User: The target is the transposon-encoded protein TnpV from Eubacterium uniforme, and the binder is an antibody Fv, with each chain numbered sequentially.
Target sequence: MGQVGKYGLLWLNYMKENHKERYRLLWRIGRLYKVACQVHEEAWEMLDEIMEKRLAKHLPEDPSSTMKMWRLREEAKQIGEEMVLRDVVYRSR
Starting binder, VH and VL: VH: EVQLLESGPGLVKPSQTLSLTCTVSGGSVSSSGYIWSWIRQHPGKGLEWIGYILEEGYTRYNPSLKSRVAMSVDTSKNQFSLTLSSVTAADTAVYYCARGNIKKRNEMIWGQGTLVTVSS VL: DIQMTQSPSSLSASVGDRVTIACRASQSVSNRLNWYQQKPGKAPKLLIYAASSLQSGVPSRFSGSGSGTDFTLTISSVRPEDFATYFCQQYDSLPYTFGQGTKVDIK

This is the structural model for those sequences.
């Protein structure tokens, strides 16, 4: 069984607060933890793809610039994480 | 003010590929923080979400269409595009492009829509 | 996929009537429910988001209620410009899905 991870924990809280009946069902049938791990895995896969595409598109002309590369990575992470929370984490399963 | 306009052929023969382009004016397809979507409306039916593309090229598609659909962004022409392969009469619809805001989910700009008829 | 079912499919109303349209989701969508108005030849217009929040520029005679699986759009006193088709749409899960629409006609 994989690790629940950051996005799995966020999803568990989302389900507990917004989909209580479904949450209790998944807990009762022993699927809750497995689904949380799947959410985390799916979230990371999406985040990786968004970040790779954004870094490739917005790569500075001088990629040896440490400050520009750091800022680019932080911006890509912020945008990618917003999409991941929107479309993978904060939804019912 | 940002405006979106769909363009493409109004008539497509069965088994061909439908190609549509959304031209953005008053704004840029390269602006971050936005989602670029296609939605269609079948005659006498409700709306169907086709998918979205992010400015860097990441896509998500409706599973019902995933095997036949592709989307792309052309920064130089300020456009994003939809292709739908192997069309049938069931693909006859009004096709809309739309811009959504990633953070402000109630913010959405729609194009005027374009009718595509699939007929022999 | 989450199925969205509207009722009624159509209705007739006189100016001034209270109009109520129901939308049911096949599973809970929390409060992630939009209502759209669509007039012939036009793109849909967002009226209500998050089940009950009124979009900017939309008259206060429009209201939304509900959460989970059962939602309602209400027009407190129908105006001539309100004769249109109305759609609900969930945005809790992909693919986003729409109700089949409710046509509101003049009596």
């Amino acid at each position: 069984m994989g690790q629940v991870g950051k996005y799995g924990l966020l999803w568990l809280n989302y389900m507990k607060e917004n989909h209580k009946e479904r949450y209790r069902l998944l807990w009762r049938i022993g699927r809750l933890y497995k689904v949380a791990c799947q959410v985390h895995e799916e979230a990371w896969e999406m985040l990786d793809e968004i970040m790779e595409k954004r870094l490739a598109k917005h790569l500075p002309e001088d990629p040896s610039s440490t400050m520009k590369m750091w800022r680019l990575r932080e911006e890509a992470k912020q945008i990618g994480e917003e999409m991941v929370l929107r479309d993978v984490v904060y939804r019912s399963r | 003010e940002v405006q979106l306009l769909e363009s493409g052929p109004g008539l497509v023969k069965p088994s061909q590929t439908l190609s549509l382009t959304c031209t953005v004016s008053g704004g840029s397809v390269s602006s971050s923080g936005y989602i670029w979507s296609w939605i269609r409306q079948h005659p006498g039916k409700g709306l169907e979400w086709i998918g979205y593309i992010l400015e860097e090229g990441y896509t998500r598609y409706n599973p019902s269409l995933k095997s036949r659909v592709a989307m792309s962004v052309d920064t130089s022409k300020n456009q994003f595009s939809l292709t739908l392969s192997s069309v049938t009469a069931a693909d006859t619809a009004v096709y809309y492009c739309a811009r959504g805001n990633i953070k402000k989910r109630n913010e959405m700009i729609w194009g005027q829509g374009t009718l595509v008829t699939v007929s022999s | 996929d989450i199925q969205m079912t509207q009722s009624p499919s159509s209705l007739s109303a006189s100016v001034g009537d209270r109009v109520t349209i129901a939308c049911r989701a096949s599973q809970s969508v929390s409060n992630r429910l939009n209502w759209y108005q669509q007039k012939p030849g036009k793109a849909p217009k967002l009226l209500i988001y998050a089940a009950s929040s009124l979009q900017s520029g939309v008259p206060s005679r429009f209201s939304g209620s509900g959460s989970g699986t059962d939602f309602t759009l209400t027009i407190s006193s129908v105006r001539p410009e309100d004769f249109a088709t109305y759609f609900c749409q969930q945005y809790d899960s992909l693919p986003y899905t729409f109700g089949q629409g409710t046509k509101v006609d003049i009596k």
All structures and all changes in binding discussed here are computed predictions, not measurements. We are deciding which designs to keep, with the best so far serving as the template. Should the VH E55D/E56D/Y58F/G100E mutant bind the target worse than the starting binder?

Advisor: No, it is predicted to bind better, so it becomes the template. In CDR-H2, Glu55 pairs with the target's Arg54 and Lys57; the shorter Asp55 keeps the Arg54 salt bridge and the backbone hydrogen bond to Lys57. Asp56 still pairs with Arg54, and Phe58 lies against Met46, Glu49 and Ile50 just as Tyr58 does. In CDR-H3, Gly100 has no steady contact, whereas Glu100 forms a salt bridge with the target's Arg86. VH Arg60 also pairs with Glu49. The added charge pairs may explain the gain, but the four mutations come together and none can take the credit.

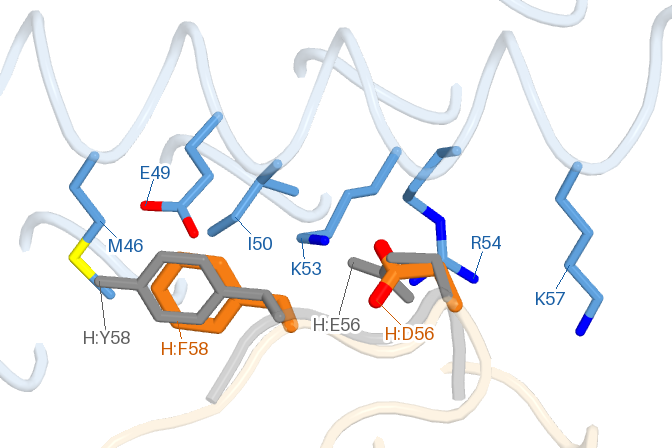
VH E56D and Y58F with target residues Met46, Glu49, Ile50, Lys53, Arg54 and Lys57; old side chains are gray, new ones orange and the target's residues blue. Each close-up shows one of several predicted models, with close polar atoms joined by dashes; the text goes by what most predictions agree on, which may be fewer bonds.

User: What does VL L94F do to binding?

Advisor: Nothing notable; binding is predicted to hold steady, and the template stays. In CDR-L3, Leu94 rests on the target's Asp87, while Phe94 makes only slight contact with Arg91. Elsewhere, VH Arg60 exchanges its salt bridge with Glu49 for ones with Glu42 and Asp87, and the backbones of VH Asn101 and Ile102 lose their hydrogen bonds to Arg86. These gains and losses may roughly cancel.

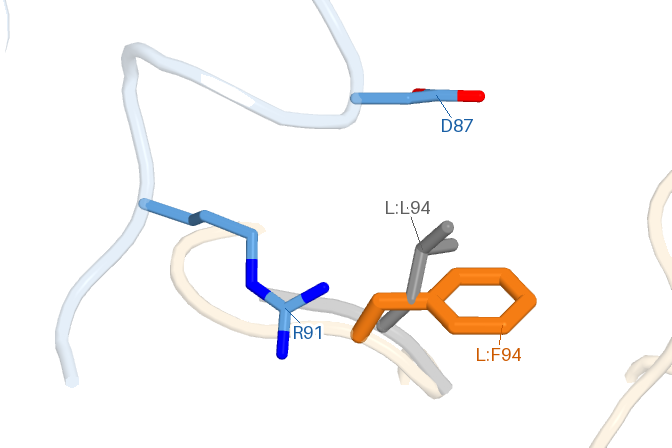
VL L94F with target residues Asp87 and Arg91.

User: Assume VH G57F together with VL S28K/S93N/L94M were introduced. Is binding to the target predicted to drop?

Advisor: Yes, it is predicted to drop, so the template is kept. VH Gly57 makes only light contact with the target's Lys53, and Phe57 gains a broad contact with Ile50, Lys53, Arg54 and Lys57. On VL, Lys28 loses the light touch Ser28 has on Asn18 and His19, Asn93 gains a hydrogen bond to Arg91, and Met94 has a weaker hold on Asp87 than Leu94. The binder also shifts on the target, and VH Asp56 loses its salt bridge with Arg54. Losing that charge pair may cost more than the new contacts return, though the mutations cannot be separated.

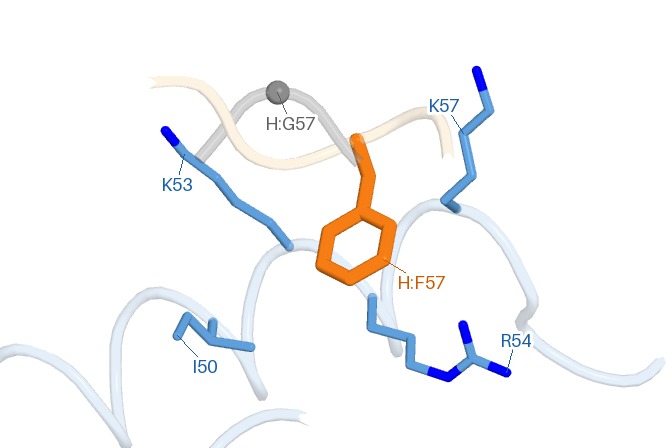
VH G57F with target residues Ile50, Lys53, Arg54 and Lys57.

User: For the next design we might keep, should the VH N101T mutant bind the target worse than the template?

Advisor: No, it is predicted to bind about the same, and the template stays. Asn101, in CDR-H3, gives a hydrogen bond from its backbone to the target's Arg86. Thr101 loses that bond and only grazes Arg86. Since binding holds, this one bond seems to matter little.

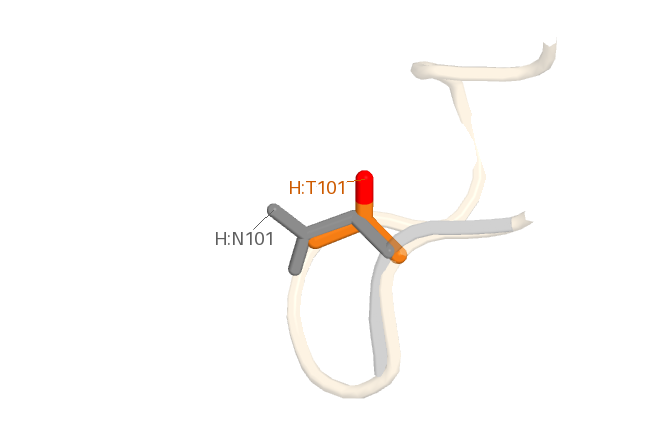
VH N101T, with no target residue close enough to be drawn.

User: What does VH I35T/Y52F/R105E with VL L94Y do to binding?

Advisor: It is predicted to weaken binding, so the template is unchanged. VH Ile35 lies against the target's Met83 and Arg86, and Thr35 keeps only Met83. Phe52 still covers Met83 and Asp87 but lacks the hydrogen bond Tyr52 makes to Asp87. Arg105 sits against Arg86 despite their like charges; Glu105 has no steady contact. VL Tyr94 goes the other way, adding hydrogen bonds to Asp87 and Arg91. The lost heavy-chain contacts probably outweigh that gain, but the blame cannot be divided among the mutations.

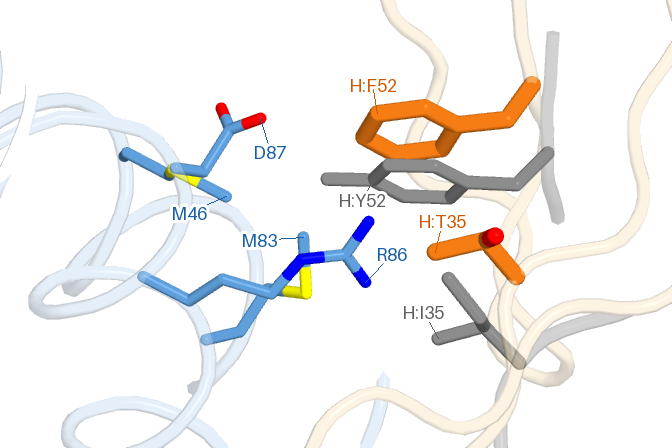
VH Y52F and I35T with target residues Met46, Met83, Arg86 and Asp87.

User: Assume VH S30R/D56H/R105K and VL D92S were introduced. Is binding predicted to drop?

Advisor: Yes, a drop is predicted, and the template stays. VH Arg30 gains only a slight touch on the target's His58. His56 replaces Asp56's salt bridge with Arg54 by hydrogen bonds to Arg54 and His58. Lys105 stays near Arg86, like charge to like charge, without Arg105's packing. VL Asp92 hydrogen-bonds to Tyr14, His19 and the backbone of Ser92, and Ser92 of the binder keeps none of these bonds. Two acidic side chains disappear from a region of the target rich in basic residues, which is a plausible reason, though not one the group can prove.

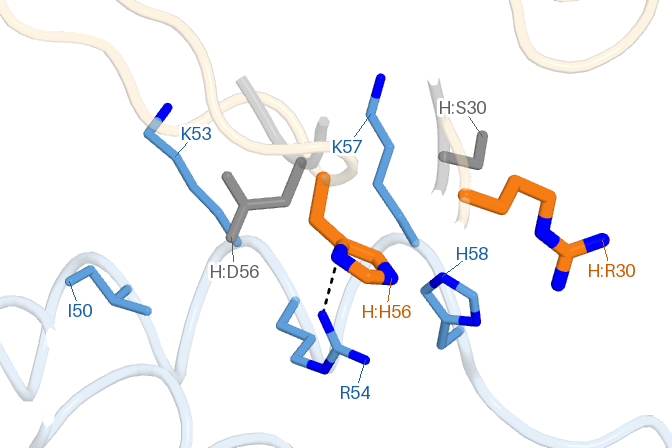
VH D56H and S30R with target residues Ile50, Lys53, Arg54, Lys57 and His58.

User: If we are choosing designs to keep, should the VH R60F mutant bind worse than the template?

Advisor: Yes, worse than the template, by prediction, so Arg60 stays. This CDR-H2 residue forms a salt bridge with the target's Glu49. Phe60 only brushes Met46, and the backbone bond from VH Asn101 to Arg86 also goes. An uncharged ring cannot pair with the acidic residues nearby, which likely accounts for the loss.

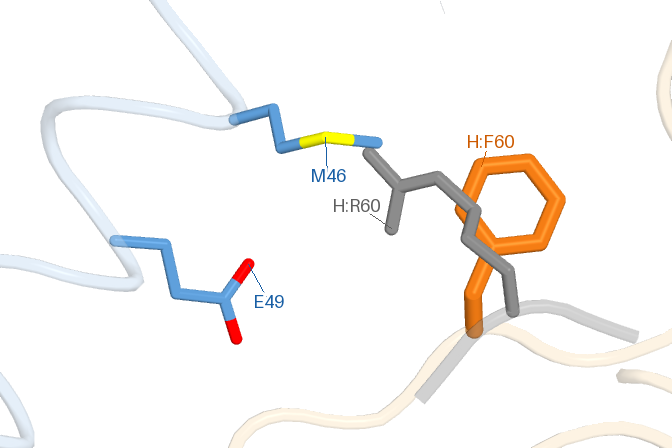
VH R60F with target residues Met46 and Glu49.

User: What does VH F58I do to binding?

Advisor: It is predicted to weaken binding greatly, and the template is kept. Phe58 lies against the target's Met46, Glu49 and Ile50. Ile58 still touches Glu49 and Ile50 but trades Met46 for Lys53, while VH Arg60 moves onto Met46. Ile is greasy too, so the missing aromatic ring is the likelier problem, although the modest change in contacts does not explain so large a loss.

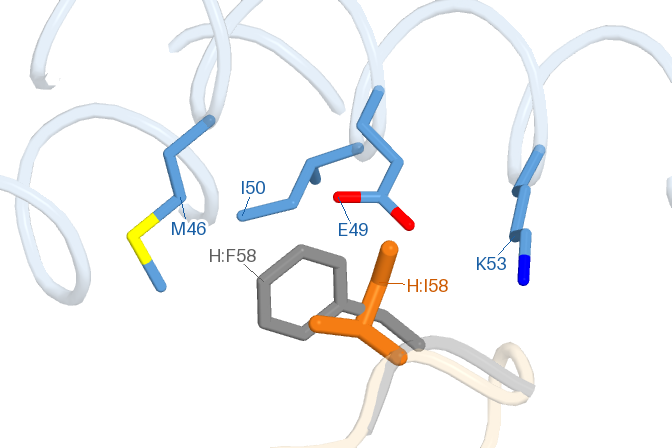
VH F58I with target residues Met46, Glu49, Ile50 and Lys53.

User: Assume VH G57I/F58Y/R105Y and VL D92Y were introduced. Is binding predicted to drop?

Advisor: Yes, it is predicted to drop a long way, so the template stays. The model gives no reliable placement for this mutant, so its new contacts cannot be read. What is at stake is clear from the template: Phe58 against Met46, Glu49 and Ile50, Arg105 against Arg86, and VL Asp92 hydrogen-bonded to Tyr14, His19 and Ser92 of the target. Tyr58 is present in the starting binder, so it is unlikely to be the whole problem. Replacing Asp92 with a bulky, uncharged Tyr may contribute, but nothing isolates it.

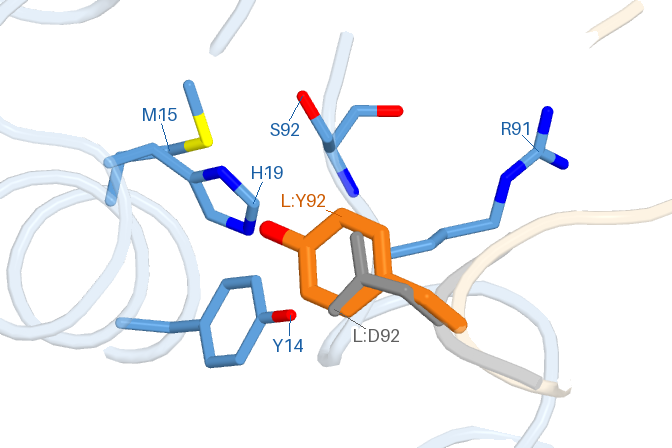
VL D92Y, laid onto the earlier design's pose, with target residues Tyr14, Met15, His19, Arg91 and Ser92.

User: Thinking again about what to keep, should the VH K103Y mutant bind worse than the template?

Advisor: No, about the same is predicted, and the template does not change. In CDR-H3, both Lys103 and Tyr103 lie against the target's Glu82. The mutant gains contact between VH Leu54 and Ile50 but loses the Arg60 salt bridge with Glu49 and the backbone bonds from Asn101 and Ile102 to Arg86. Keeping the contact with Glu82 may be enough at this position.

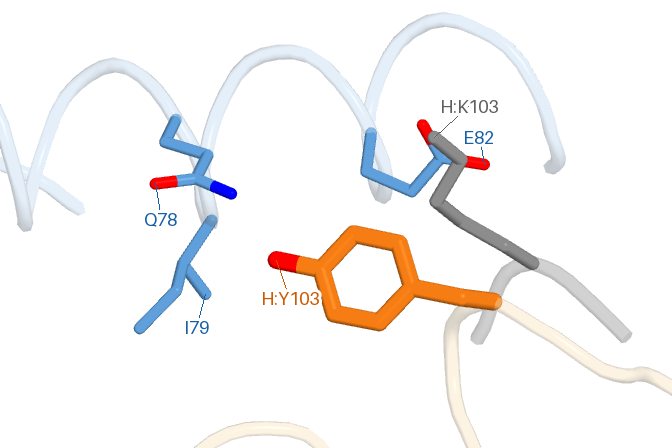
VH K103Y with target residues Gln78, Ile79 and Glu82.

User: What does VH R105F do to binding?

Advisor: Very little; binding is predicted to stay level, and the template stays. Arg105 and Phe105 both lie against the target's Arg86. The Phe removes a like-charge neighbor, while the salt bridge between VH Arg60 and Glu49 is lost elsewhere. It seems that a positive charge is not needed at position 105.

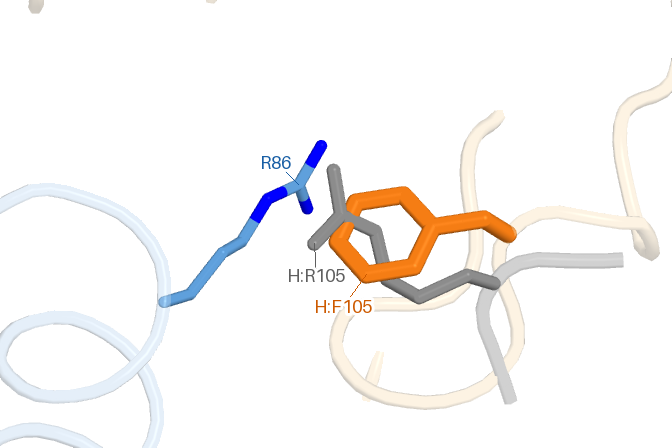
VH R105F with target residue Arg86.

User: Assume VH F58M/I102V and VL D92T/Y96R were introduced. Is binding predicted to drop?

Advisor: Yes, a very large drop is predicted, and the template is kept. Again the complex is not modelled reliably enough to read new contacts. In the template, VH Phe58 covers Met46, Glu49 and Ile50; Ile102 sits on Glu82 and Met83; VL Asp92 bonds to Tyr14, His19 and Ser92; and VL Tyr96 hydrogen-bonds to Asp87. Met58 removes the aromatic ring, as Ile58 does with a similarly large loss, so it is a reasonable suspect. The other three mutations could matter as well.

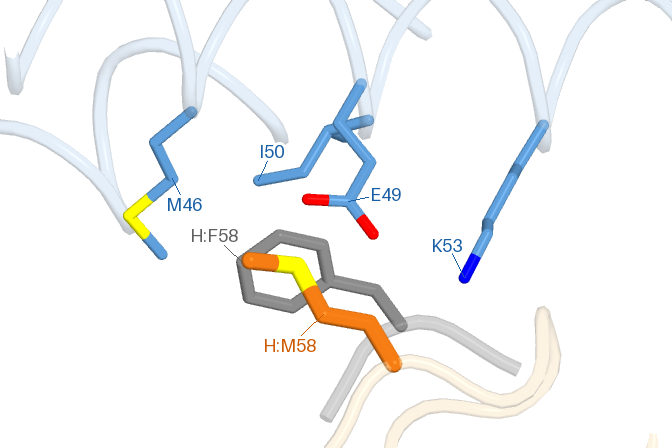
VH F58M with target residues Met46, Glu49, Ile50 and Lys53.

User: Should the VL Y96T mutant bind the target worse than the template, if we are deciding whether to keep it?

Advisor: No, it is predicted to bind better, and it becomes the new template. Tyr96, in CDR-L3, hydrogen-bonds to the target's Asp87, whereas Thr96 has no steady contact. VL Leu94 now also reaches Arg91. Against that, VH Arg60 loses its salt bridge with Glu49, and Asn101 and Ile102 lose their backbone bonds to Arg86. The contact changes do not explain the improvement. One possibility is that the smaller Thr gives neighboring residues such as Leu94 more room.

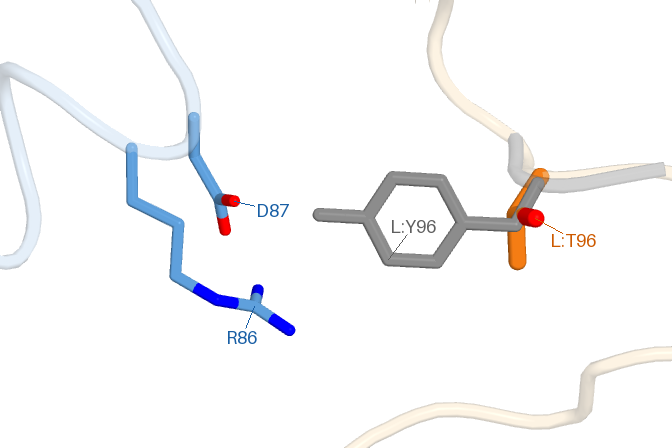
VL Y96T with target residues Arg86 and Asp87.

User: With Thr96 now in the template, what does VH Y52H/L54F/G57E/F58N do to binding?

Advisor: It is predicted to weaken binding greatly, so the template stays. No trustworthy placement emerges for the mutant. In the template, Tyr52 covers the target's Met83 and Asp87 and hydrogen-bonds to Asp87, Leu54 sits on Met83, Gly57 lightly touches Lys53, and Phe58 covers Met46, Glu49 and Ile50. Asn58 puts a small polar group where an aromatic ring meets a partly greasy surface, a likely source of trouble, but four changes at once leave the cause open.

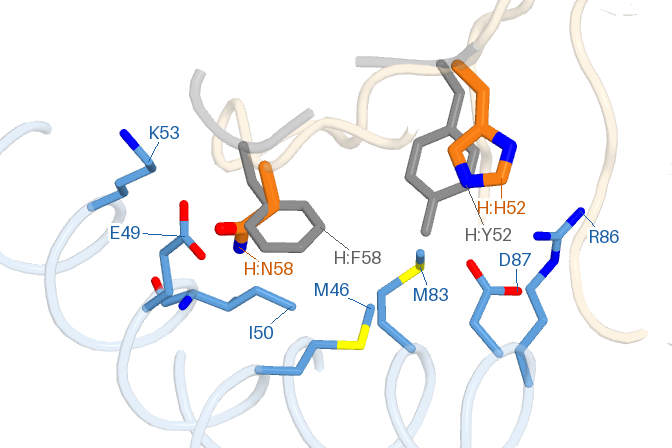
VH F58N and Y52H, laid onto the earlier design's pose, with target residues Met46, Glu49, Ile50, Lys53, Met83, Arg86 and Asp87.

User: Assume VH D55L/R60M and VL V29F/S30R were introduced. Is binding predicted to drop?

Advisor: Yes, it is predicted to drop sharply, and the template is kept. VH Leu55 keeps the backbone bond to the target's Lys57 but loses Asp55's salt bridge with Arg54. Met60 sits more firmly on Met46 than Arg60 does. VL Phe29 touches His19 only lightly, as Val29 does, and Arg30 leaves His19 for Asn18. VL Arg32 also loses its contacts with Tyr14 and Tyr90. The missing negative charge at VH 55 probably hurts beside Arg54, though its share cannot be separated.

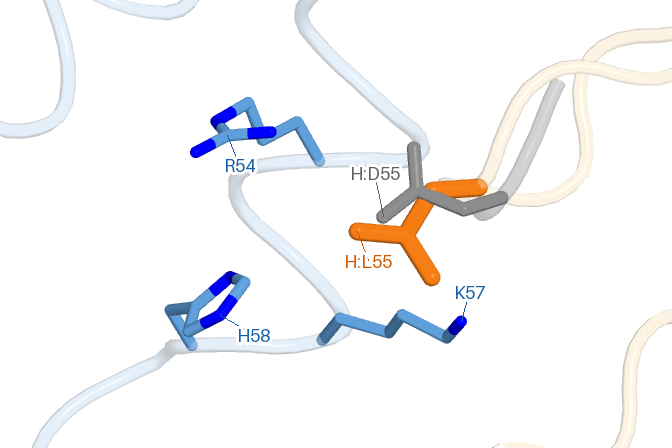
VH D55L with target residues Arg54, Lys57 and His58.

User: VL L94F comes up again, this time beside Thr96 instead of Tyr96. Should this mutant bind worse than the template?

Advisor: No, this time it is predicted to bind better, and it becomes the template. Leu94 lies against the target's Asp87 and Arg91; Phe94 gives up Asp87 and stays on Arg91. VH Arg60 now rests on Met46, and Ile102 regains its backbone bond to Arg86 and lies against that residue. An aromatic ring can sit well against an Arg side chain, which may help. The same mutation is neutral beside Tyr96, so its value appears to depend on the neighbor.

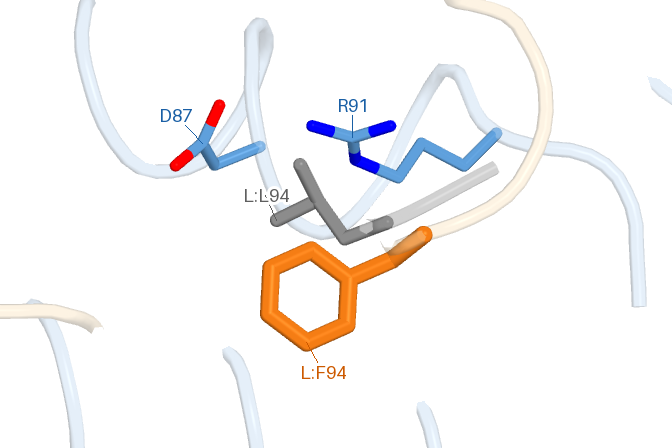
VL L94F with target residues Asp87 and Arg91.

User: What does VH Y52A do to binding?

Advisor: It is predicted to weaken binding severely, so the template stands. Tyr52 covers the target's Met83 and Asp87 and hydrogen-bonds to Asp87; Ala52 has no steady contact. VH Ile102 also comes away from Met83 and Arg86. New contacts from Ser32 to Ile79, Ile35 to Arg86 and Leu54 to Ile50 do not make up for it. Ala is probably too small to fill the space or replace the hydrogen bond.

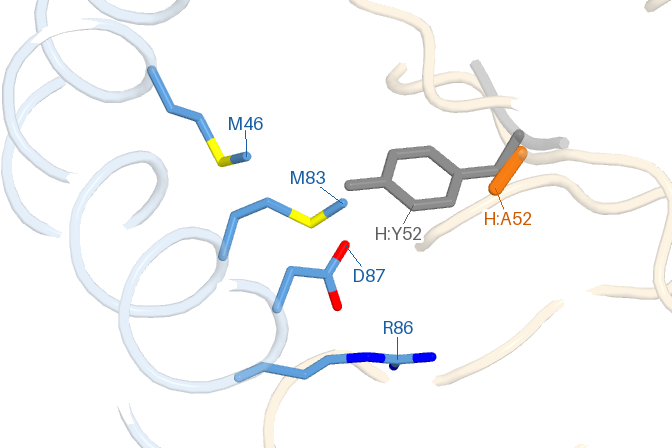
VH Y52A with target residues Met46, Met83, Arg86 and Asp87.

User: Which design is the overall best, then?

Advisor: It is the starting binder carrying VH E55D/E56D/Y58F/G100E and VL L94F/Y96T, and it is predicted to bind far better than the start.
Final binder, VH and VL: VH: EVQLLESGPGLVKPSQTLSLTCTVSGGSVSSSGYIWSWIRQHPGKGLEWIGYILDDGFTRYNPSLKSRVAMSVDTSKNQFSLTLSSVTAADTAVYYCARENIKKRNEMIWGQGTLVTVSS VL: DIQMTQSPSSLSASVGDRVTIACRASQSVSNRLNWYQQKPGKAPKLLIYAASSLQSGVPSRFSGSGSGTDFTLTISSVRPEDFATYFCQQYDSFPTTFGQGTKVDIK

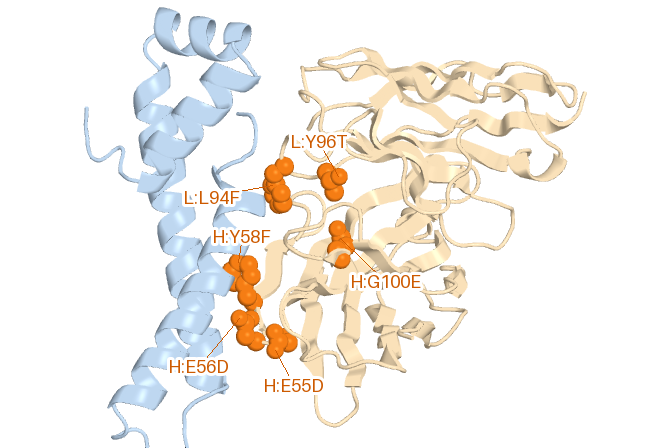
The whole final complex, with the target pale blue, the binder pale orange and the side chains that differ from the start shown as orange spheres.

User: What does this target want from a binder?

Advisor: The predictions favor a CDR-H2 that combines aromatic rings with charge. VH 58 wants an aromatic side chain against the target's Met46, Glu49 and Ile50: Ile alone is very costly, and Met and Asn appear only in mutants that fare far worse. VH 52 wants Tyr, over Met83 and Asp87. Ala there is very costly, while Phe is tested only within a losing group.

VH 55 and 56 favor acidic residues facing Arg54 and Lys57. Leu55 and His56 both occur in weaker mutants, though always with other changes. VH 60 favors Arg, whose acidic partners vary among Glu49, Glu42 and Asp87; Phe alone is worse. Glu100 offers a salt bridge to Arg86, but it arrives with three other mutations, so its own value is unproven.

On VL, Asp92 is worth keeping for its bonds to Tyr14, His19 and Ser92, since Ser, Tyr and Thr all appear in losing groups, again without isolation. Thr is favored over Tyr at 96, and with Thr there, Phe at 94 suits Arg91.

Some positions are more forgiving. Thr at VH 101, Tyr at 103 and Phe at 105 each leave predicted binding about level. The things to avoid are shrinking VH Tyr52, removing the ring at 58 and replacing the charge at 60 with a ring. It is also prudent to leave VH Gly57 alone: Phe, Ile and Glu there all come in weaker mutants, though never by themselves.